Designing an antibody Fv against an Agrobacterium DUF3768 protein

The target was a DUF3768 domain-containing protein from the Agrobacterium tumefaciens complex.

Target sequence: MGCAFKQNISGNAAGRAAAIREKNDAFRKSLSSGRVVLTPGVTNLNADHQRAVISGMKDFDDFSTDNDPYGEHDFGAVTVEDAVFFWKIDYYDLDLQFGSSDPADDDVTCRVLTIMRADEY

Starting Fv, numbered sequentially along each chain: VH: EVQLVQSGAEVKKPGESLRISCKGSGYSFAFHHIEWVRQMPGKGLEWMGDINPLFSVKNYSPSFQGHVTISADKSISTAYLQWSSLKASDTAMYYCARDDLIRGRPKGYWGQGTLVTVSS VL: DIVMTQTPLSLPVTPGEPASISCKSSQSLHGDYSDTNFVTWYLQKPGQSPQLLIYWVSRRASGVPDRFSGSGSGTDFTLKISRVEAEDVGVYYCQNYYELPVTFGQGTKLEIK

Predicted starting complex, target first:
Amino acid sequence: MGCAFKQNISGNAAGRAAAIREKNDAFRKSLSSGRVVLTPGVTNLNADHQRAVISGMKDFDDFSTDNDPYGEHDFGAVTVEDAVFFWKIDYYDLDLQFGSSDPADDDVTCRVLTIMRADEY
Amino acid sequence: EVQLVQSGAEVKKPGESLRISCKGSGYSFAFHHIEWVRQMPGKGLEWMGDINPLFSVKNYSPSFQGHVTISADKSISTAYLQWSSLKASDTAMYYCARDDLIRGRPKGYWGQGTLVTVSS
Amino acid sequence: DIVMTQTPLSLPVTPGEPASISCKSSQSLHGDYSDTNFVTWYLQKPGQSPQLLIYWVSRRASGVPDRFSGSGSGTDFTLKISRVEAEDVGVYYCQNYYELPVTFGQGTKLEIK
């Protein structure tokens, strides 16, 4: 199941998760090291609302074992004007053909950040 | 209401091609992975692989790599499982299922299954 | 690949009695950054597709009665039914959700005797 699993690669598992987390946090905050996808529930918002959703996502820090069981900071939820939005990061290879062979390695990974309105889920 | 509706049962001969389908509704199809699971007669469940329909990004179980093709057409909210040359050992029930946004937390959305029978 | 081993493979039960199913993994399913263990339980009733029962060892899926419970950690996990009902008949599968490839146990067929 593409969304549910940690890839088994060489190296220290705790150090690997921390490295992935740092890259995910950097991408979420900069939006410059991967692809960003907005669903219609987000693109239909006016520009001020879209900026508020993105700002809320950048500021998100409420990670827990319930929403972040792998410790990679790859999912979160934000509330803007009484609507809930989800964001998530997925790890693919550079050609977007397969999942990444090593999410801690930018030379083989394309990160995709998706932002959606909760009622699209 | 999230639903996954699979194509009907198939009876085929060895060497023939086949494509079966899984149509998702009630959610944003392109933004969730669809996985395929095989259940051979009288046997347990086996994960075959999955796909991100938005970009057609795939993962295959090593046991199925090169034997089947997983694909999707997000414009009609449909995922596919395909064989270019069926074997008698491909006789099985095939299920599709949808992922959860939170990794490690599976959702309970499964298709009804497609029975594929391959015999001479 | 992580091997998931279920016992028993066949479980005849008198209605109203408890049932217990064991699942052992060939390696730890404990998360690296959390106390979560990535074990899922499914029920496949006769003629139906699998249904999610429990995830993360002990979290019941929506609509699952509280007579179903899960426990365990590391490599040893248990599914319990406090009082078996006729509708509980089917094959129970545990599943590794820790890493790819996804692997399932062999299944435990629960029957009313």

All structures and binding effects here were computed, and only experiments could confirm them.

The first design combined VH p.Arg103Ile, p.Arg105Lys and p.Lys107Val with VL p.Trp56Tyr. VH Arg103 had formed salt bridges with target Glu72 and Asp74, while VH Arg105 grazed target Asp66, VH Lys107 lay against target Tyr121, and VL Trp56 covered target Asp66 and Pro69. These substitutions within the binding region were predicted to strongly disfavor binding. No reliable binding arrangement emerged. Losing the salt bridges was a plausible cause, though no substitution was tested alone.

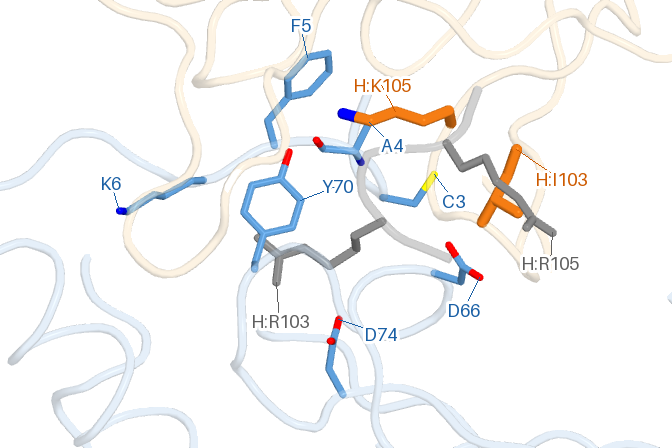
VH p.Arg103Ile and p.Arg105Lys overlaid on the parent pose, with old side chains gray, new ones orange, and target residues including Asp66, Tyr70 and Asp74 blue. Each close-up shows one of several predicted models, with close polar atoms joined by dashes; the text goes by what most predictions agree on, which may be fewer bonds.

VL p.Leu100Tyr replaced a CDR-L3 leucine that rested on target Phe5. In the model, it appeared to impair binding. The tyrosine only brushed target Gln7, and the salt bridge from VL Asp32 to target Lys6 disappeared. In these surroundings, the larger ring apparently found no snug place.

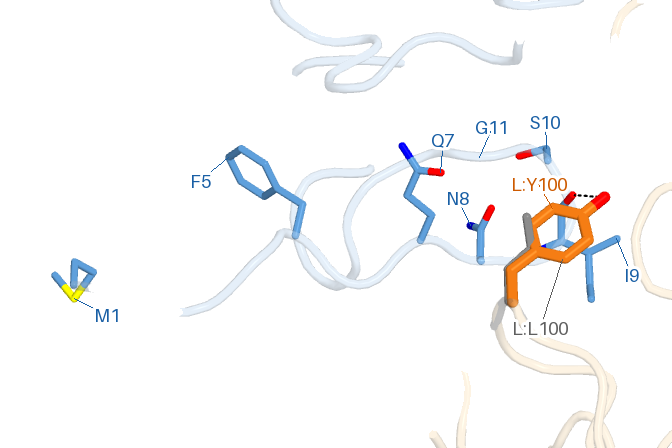
VL p.Leu100Tyr with target Met1, Phe5 and Gln7.

The next design paired VH p.Arg103Tyr, at the arginine bridging target Glu72 and Asp74, with VL p.Thr36Asp, at a threonine skimming target Thr65 and Pro69. With both acquired, the complex was predicted to be far less stable. The Fv could not be placed with confidence. Removing a positive charge and adding a negative one probably suited this acidic surface poorly.

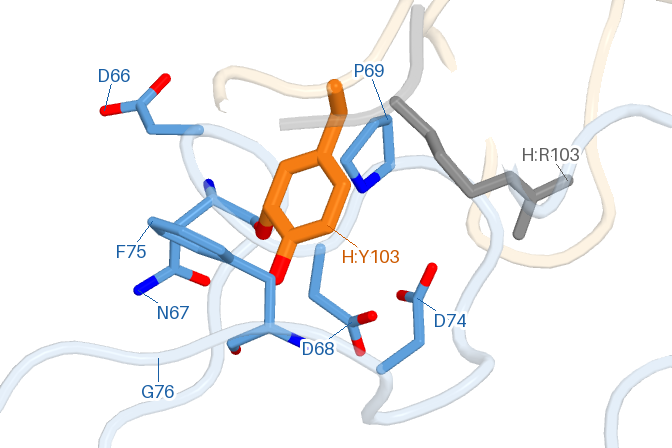
VH p.Arg103Tyr with target Asp66, Asp68, Pro69 and Asp74.

VH p.Asp99Leu came with VL p.Tyr33Gly. The aspartate had touched target Cys3, and the tyrosine had nestled among target Ala14, Ala17, Ala18, Arg21, Tyr70 and Gly71. The pair disfavored binding in the prediction. Neither replacement held a steady contact, and the Fv shifted. Glycine has no side chain to fill the space left by a ring, which may explain part of the loss.

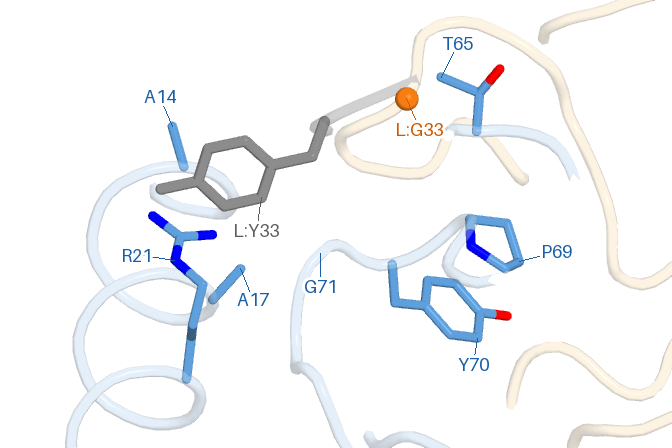
VL p.Tyr33Gly with target Ala14, Ala17, Arg21 and Tyr70.

Another design carried VH p.Phe31Leu, p.Asp50Leu, p.Ser56Gly and p.Ile102Phe. VH Phe31 had contacted target Val37, Thr39, Thr114 and Met116, and VH Ile102 target Asn67, Pro69 and Phe75, while the other two hardly reached the target. The set appeared to impair modelled binding. VH Leu31 moved toward target Glu120 and Tyr121. VH Phe102 kept the isoleucine's partners, but neighboring VH Leu101 lost target Lys88 and Met116, suggesting disturbed packing around CDR-H3.

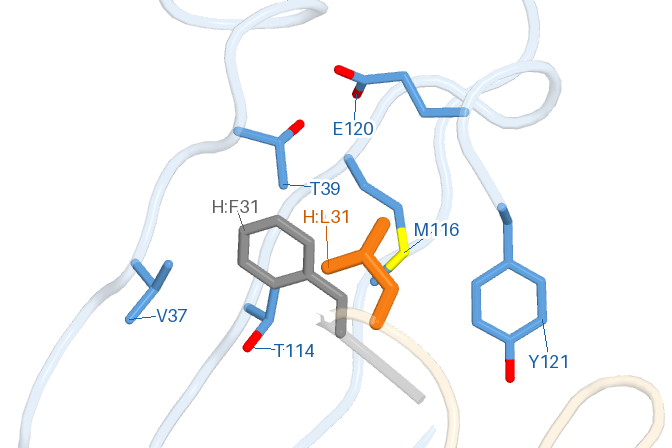
VH p.Phe31Leu with target Val37, Thr39, Met116 and Tyr121.

VH p.Asp100Ile and VL p.Trp56His changed an aspartate that hydrogen-bonded to target Tyr121 and the tryptophan over target Asp66 and Pro69. An Fv carrying both was expected to form a less stable complex. The isoleucine found no lasting partner, and the histidine kept only target Pro69. VH Leu101 and Ile102 also lost contacts, so either a smaller ring or an unsettled CDR-H3 could have been responsible.

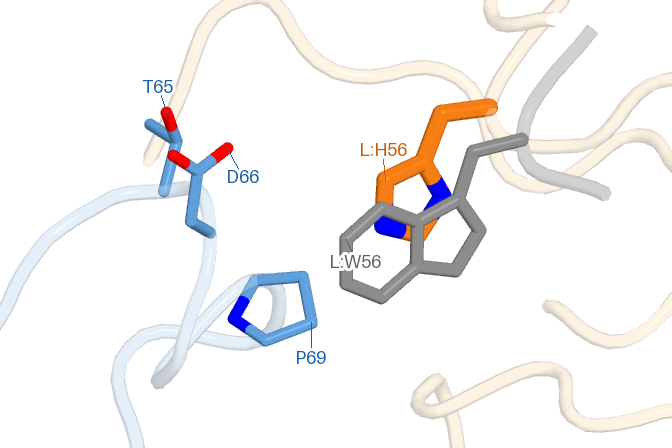
VL p.Trp56His with target Thr65, Asp66 and Pro69.

VL p.Trp56His was then paired with VH p.Asp50Leu, at an aspartate that just reached target Gly2. These binding-region substitutions were computed to disfavor binding. The leucine met target Cys3, while the histidine again lost target Asp66. The repeat suggested that tryptophan's broad ring covered this loop better, although the leucine had also appeared in an earlier unfavorable design.

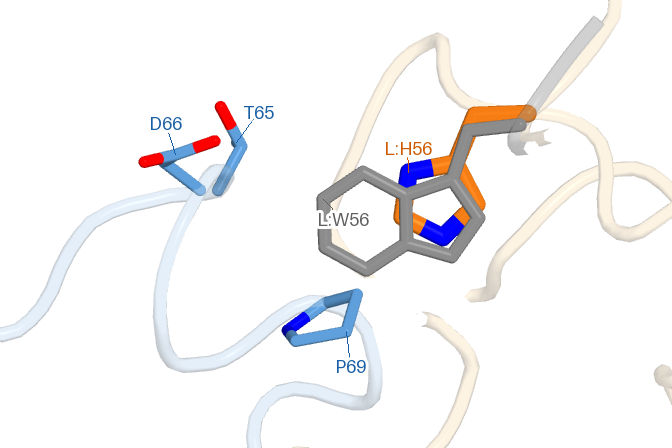
VL p.Trp56His beside target Thr65, Asp66 and Pro69.

VH p.Asp100Pro changed only the CDR-H3 aspartate that bonded to target Tyr121. It appeared to improve predicted binding, and this design became the parent sequence. The proline lay against target Met1, and VH His32 gained a hydrogen bond to the backbone of target Glu120. VH Phe31 traded target Thr114 and Met116 for Pro40. The aspartate's bond was evidently dispensable, and proline's restricted backbone may have held the loop in a useful shape.

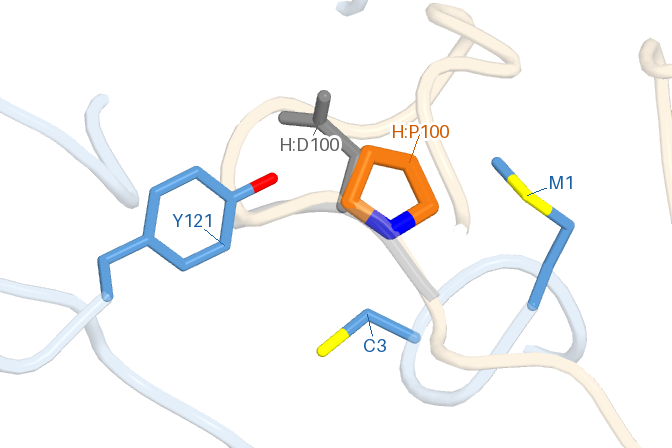
VH p.Asp100Pro with target Met1, Cys3 and Tyr121.

VH p.Pro100Leu replaced that proline on target Met1, alongside VL p.Tyr98Ile at a tyrosine lightly touching target Gln7 and Tyr70. With these substitutions, the modelled complex was much less stable. Neither new residue engaged the target steadily, the Fv moved, and VH Ser28 lost its backbone hydrogen bond with target Glu120. This fitted a shaping role for proline, though the VL change could have contributed.

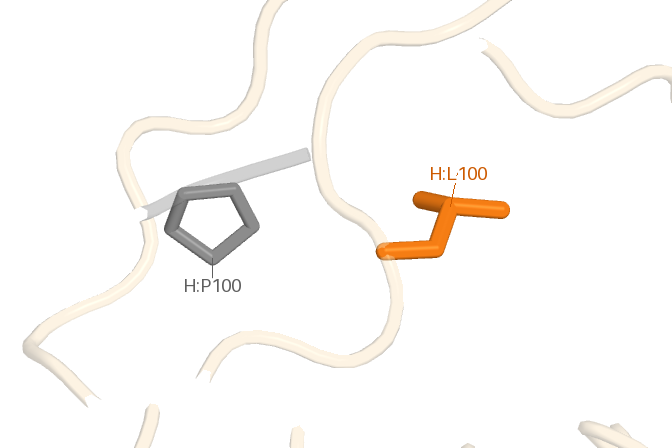
VH p.Pro100Leu, with the parent Fv overlaid on the new pose.

In CDR-H2, VH p.Asn52Asp and p.Leu54Tyr altered an asparagine hydrogen-bonded to target Tyr92 and a leucine resting on target Val37. Together they were predicted to favor binding, and both entered the parent sequence. Each kept its predecessor's partner. The contacts did not explain the gain, especially as the new aspartate sat near the like charge of target Asp90.

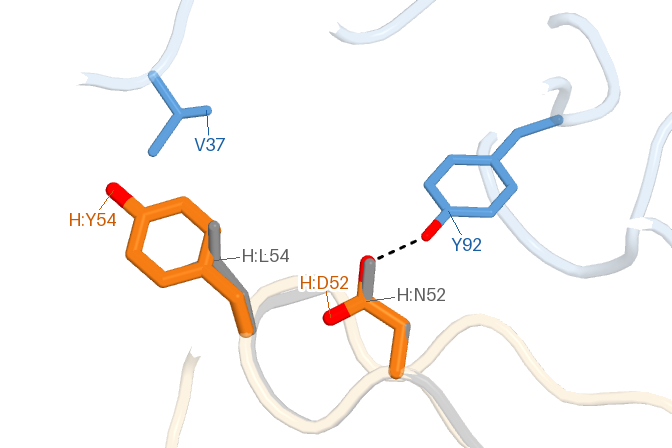
VH p.Asn52Asp and p.Leu54Tyr with target Val37 and Tyr92.

VH p.Phe31His swapped the CDR-H1 ring that now touched target Val37, Thr39 and Pro40. It appeared to have little effect on computed binding and was not kept. The histidine held only target Thr39, while VH Arg103 gained hydrogen bonds to the backbone of target Cys3 and Phe5, perhaps offsetting the reduced packing.

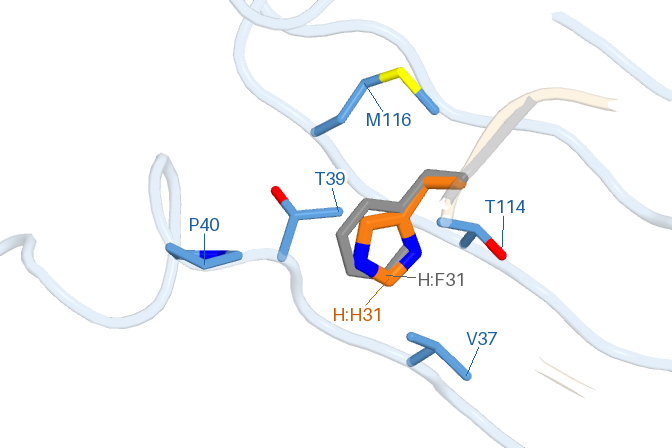
VH p.Phe31His with target Val37, Thr39 and Pro40.

The following design combined VL p.Gly31Leu, p.Thr36Ile, p.Tyr97Gly and p.Leu100Tyr. The first two positions had no persistent contact in the parent sequence, the backbone of VL Tyr97 bonded to target Tyr70, and VL Leu100 touched target Ala4. Once the Fv acquired all four, the complex was predicted to be more stable, making this the parent sequence. VL Leu31 reached target Tyr70, VL Ile36 met target Thr65 and Pro69, and VL Gly97 preserved the backbone bond. VL Tyr100, unfavorable alone in the starting Fv, now lay against target Met1, Ala4 and Gln7. Added nonpolar contact probably helped, and the glycine may have made room for the tyrosine, but the contributions could not be separated.

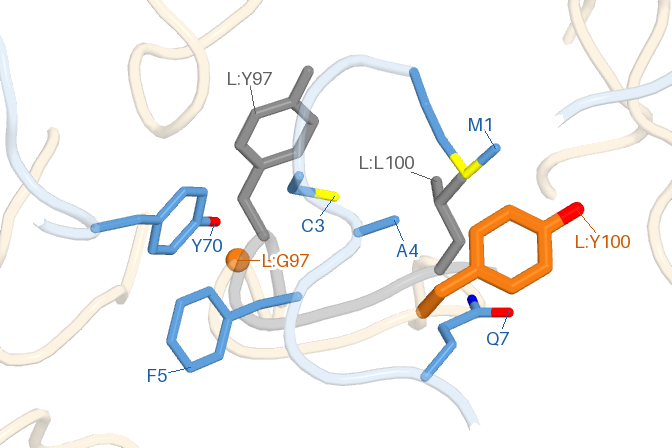
VL p.Leu100Tyr and p.Tyr97Gly with target Met1, Ala4, Gln7 and Tyr70.

VH p.Tyr54Val, p.Phe55Tyr and p.Arg103Glu were joined by VL p.Gly97Thr. The two VH rings had shared target Val37, the arginine had formed salt bridges with target Glu72, Asp74 and Asp90, and the glycine had bonded to target Tyr70. This set within the binding region heavily disfavored predicted binding. The Fv shifted, VH Val54 lost contact, and VH Glu103 touched only target Ala4. New hydrogen bonds from VH Tyr55 and VL Thr97 did not compensate. Repulsion between the glutamate and the target's acidic cluster was a likely contributor.

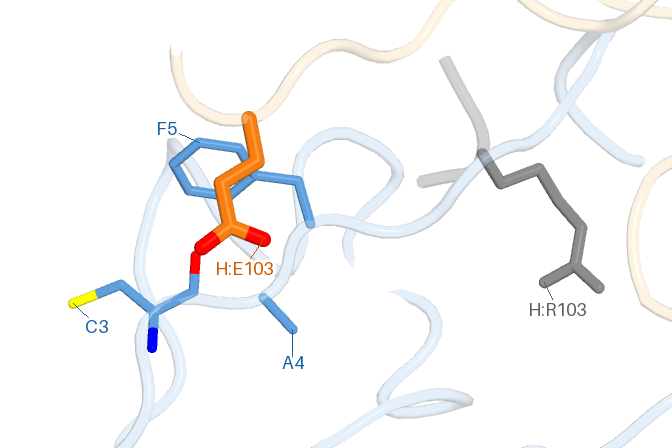
VH p.Arg103Glu with target Cys3, Ala4 and Phe5, the parent Fv overlaid on the new pose.

VH p.His33Arg and p.Phe55Leu replaced a histidine bonded to target Tyr92 and a phenylalanine set among target Arg35, Val37, Leu96 and Val112. They appeared to leave modelled binding about unchanged and were not adopted. The arginine retained the hydrogen bond, and the leucine contacted target Tyr92 and Val112. Both seemed to preserve enough of the original roles.

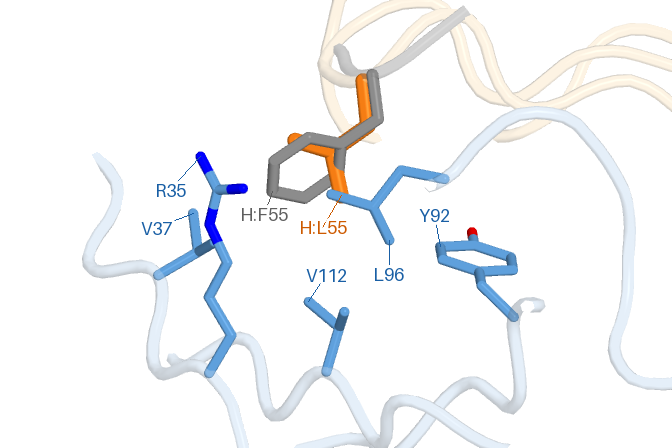
VH p.Phe55Leu with target Arg35, Val37, Tyr92, Leu96 and Val112.

The best design overall carried VH p.Asn52Asp, p.Leu54Tyr and p.Asp100Pro with VL p.Gly31Leu, p.Thr36Ile, p.Tyr97Gly and p.Leu100Tyr. It was predicted to bind far better than the starting Fv, through a confidently modelled interface.

Final sequence: VH: EVQLVQSGAEVKKPGESLRISCKGSGYSFAFHHIEWVRQMPGKGLEWMGDIDPYFSVKNYSPSFQGHVTISADKSISTAYLQWSSLKASDTAMYYCARDPLIRGRPKGYWGQGTLVTVSS VL: DIVMTQTPLSLPVTPGEPASISCKSSQSLHLDYSDINFVTWYLQKPGQSPQLLIYWVSRRASGVPDRFSGSGSGTDFTLKISRVEAEDVGVYYCQNGYEYPVTFGQGTKLEIK

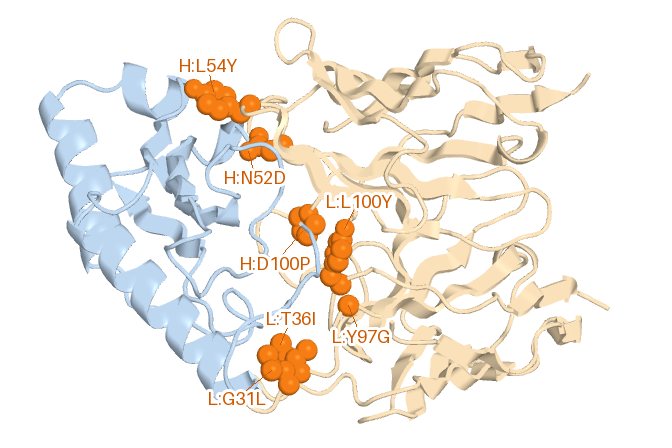
The final complex, with the target pale blue, the Fv pale orange, and side chains that differ from the start as orange spheres.

Overall, the predictions favored a CDR-H3 with arginine at VH 103 facing target Glu72, Asp74 and Asp90, proline at VH 100, and aliphatic side chains at VH 101 and 102 around target Phe75. They also favored hydrogen-bonding residues at VH 33 and 52 for target Tyr92, and bulky, largely nonpolar ones at VH 54 and 55 near target Val37. In VL, the preferred combination covered the target loop from Thr65 to Gly71 with Leu31, Tyr33, Ile36 and Trp56, while tyrosine at VL 100 was favored only alongside other substitutions.

Designs fared worst in the predictions when they replaced VH Arg103 or Pro100, and they also declined when VL Tyr33 or Trp56 was made smaller. Those were the changes to avoid, with the caution that each was only ever tried in combination.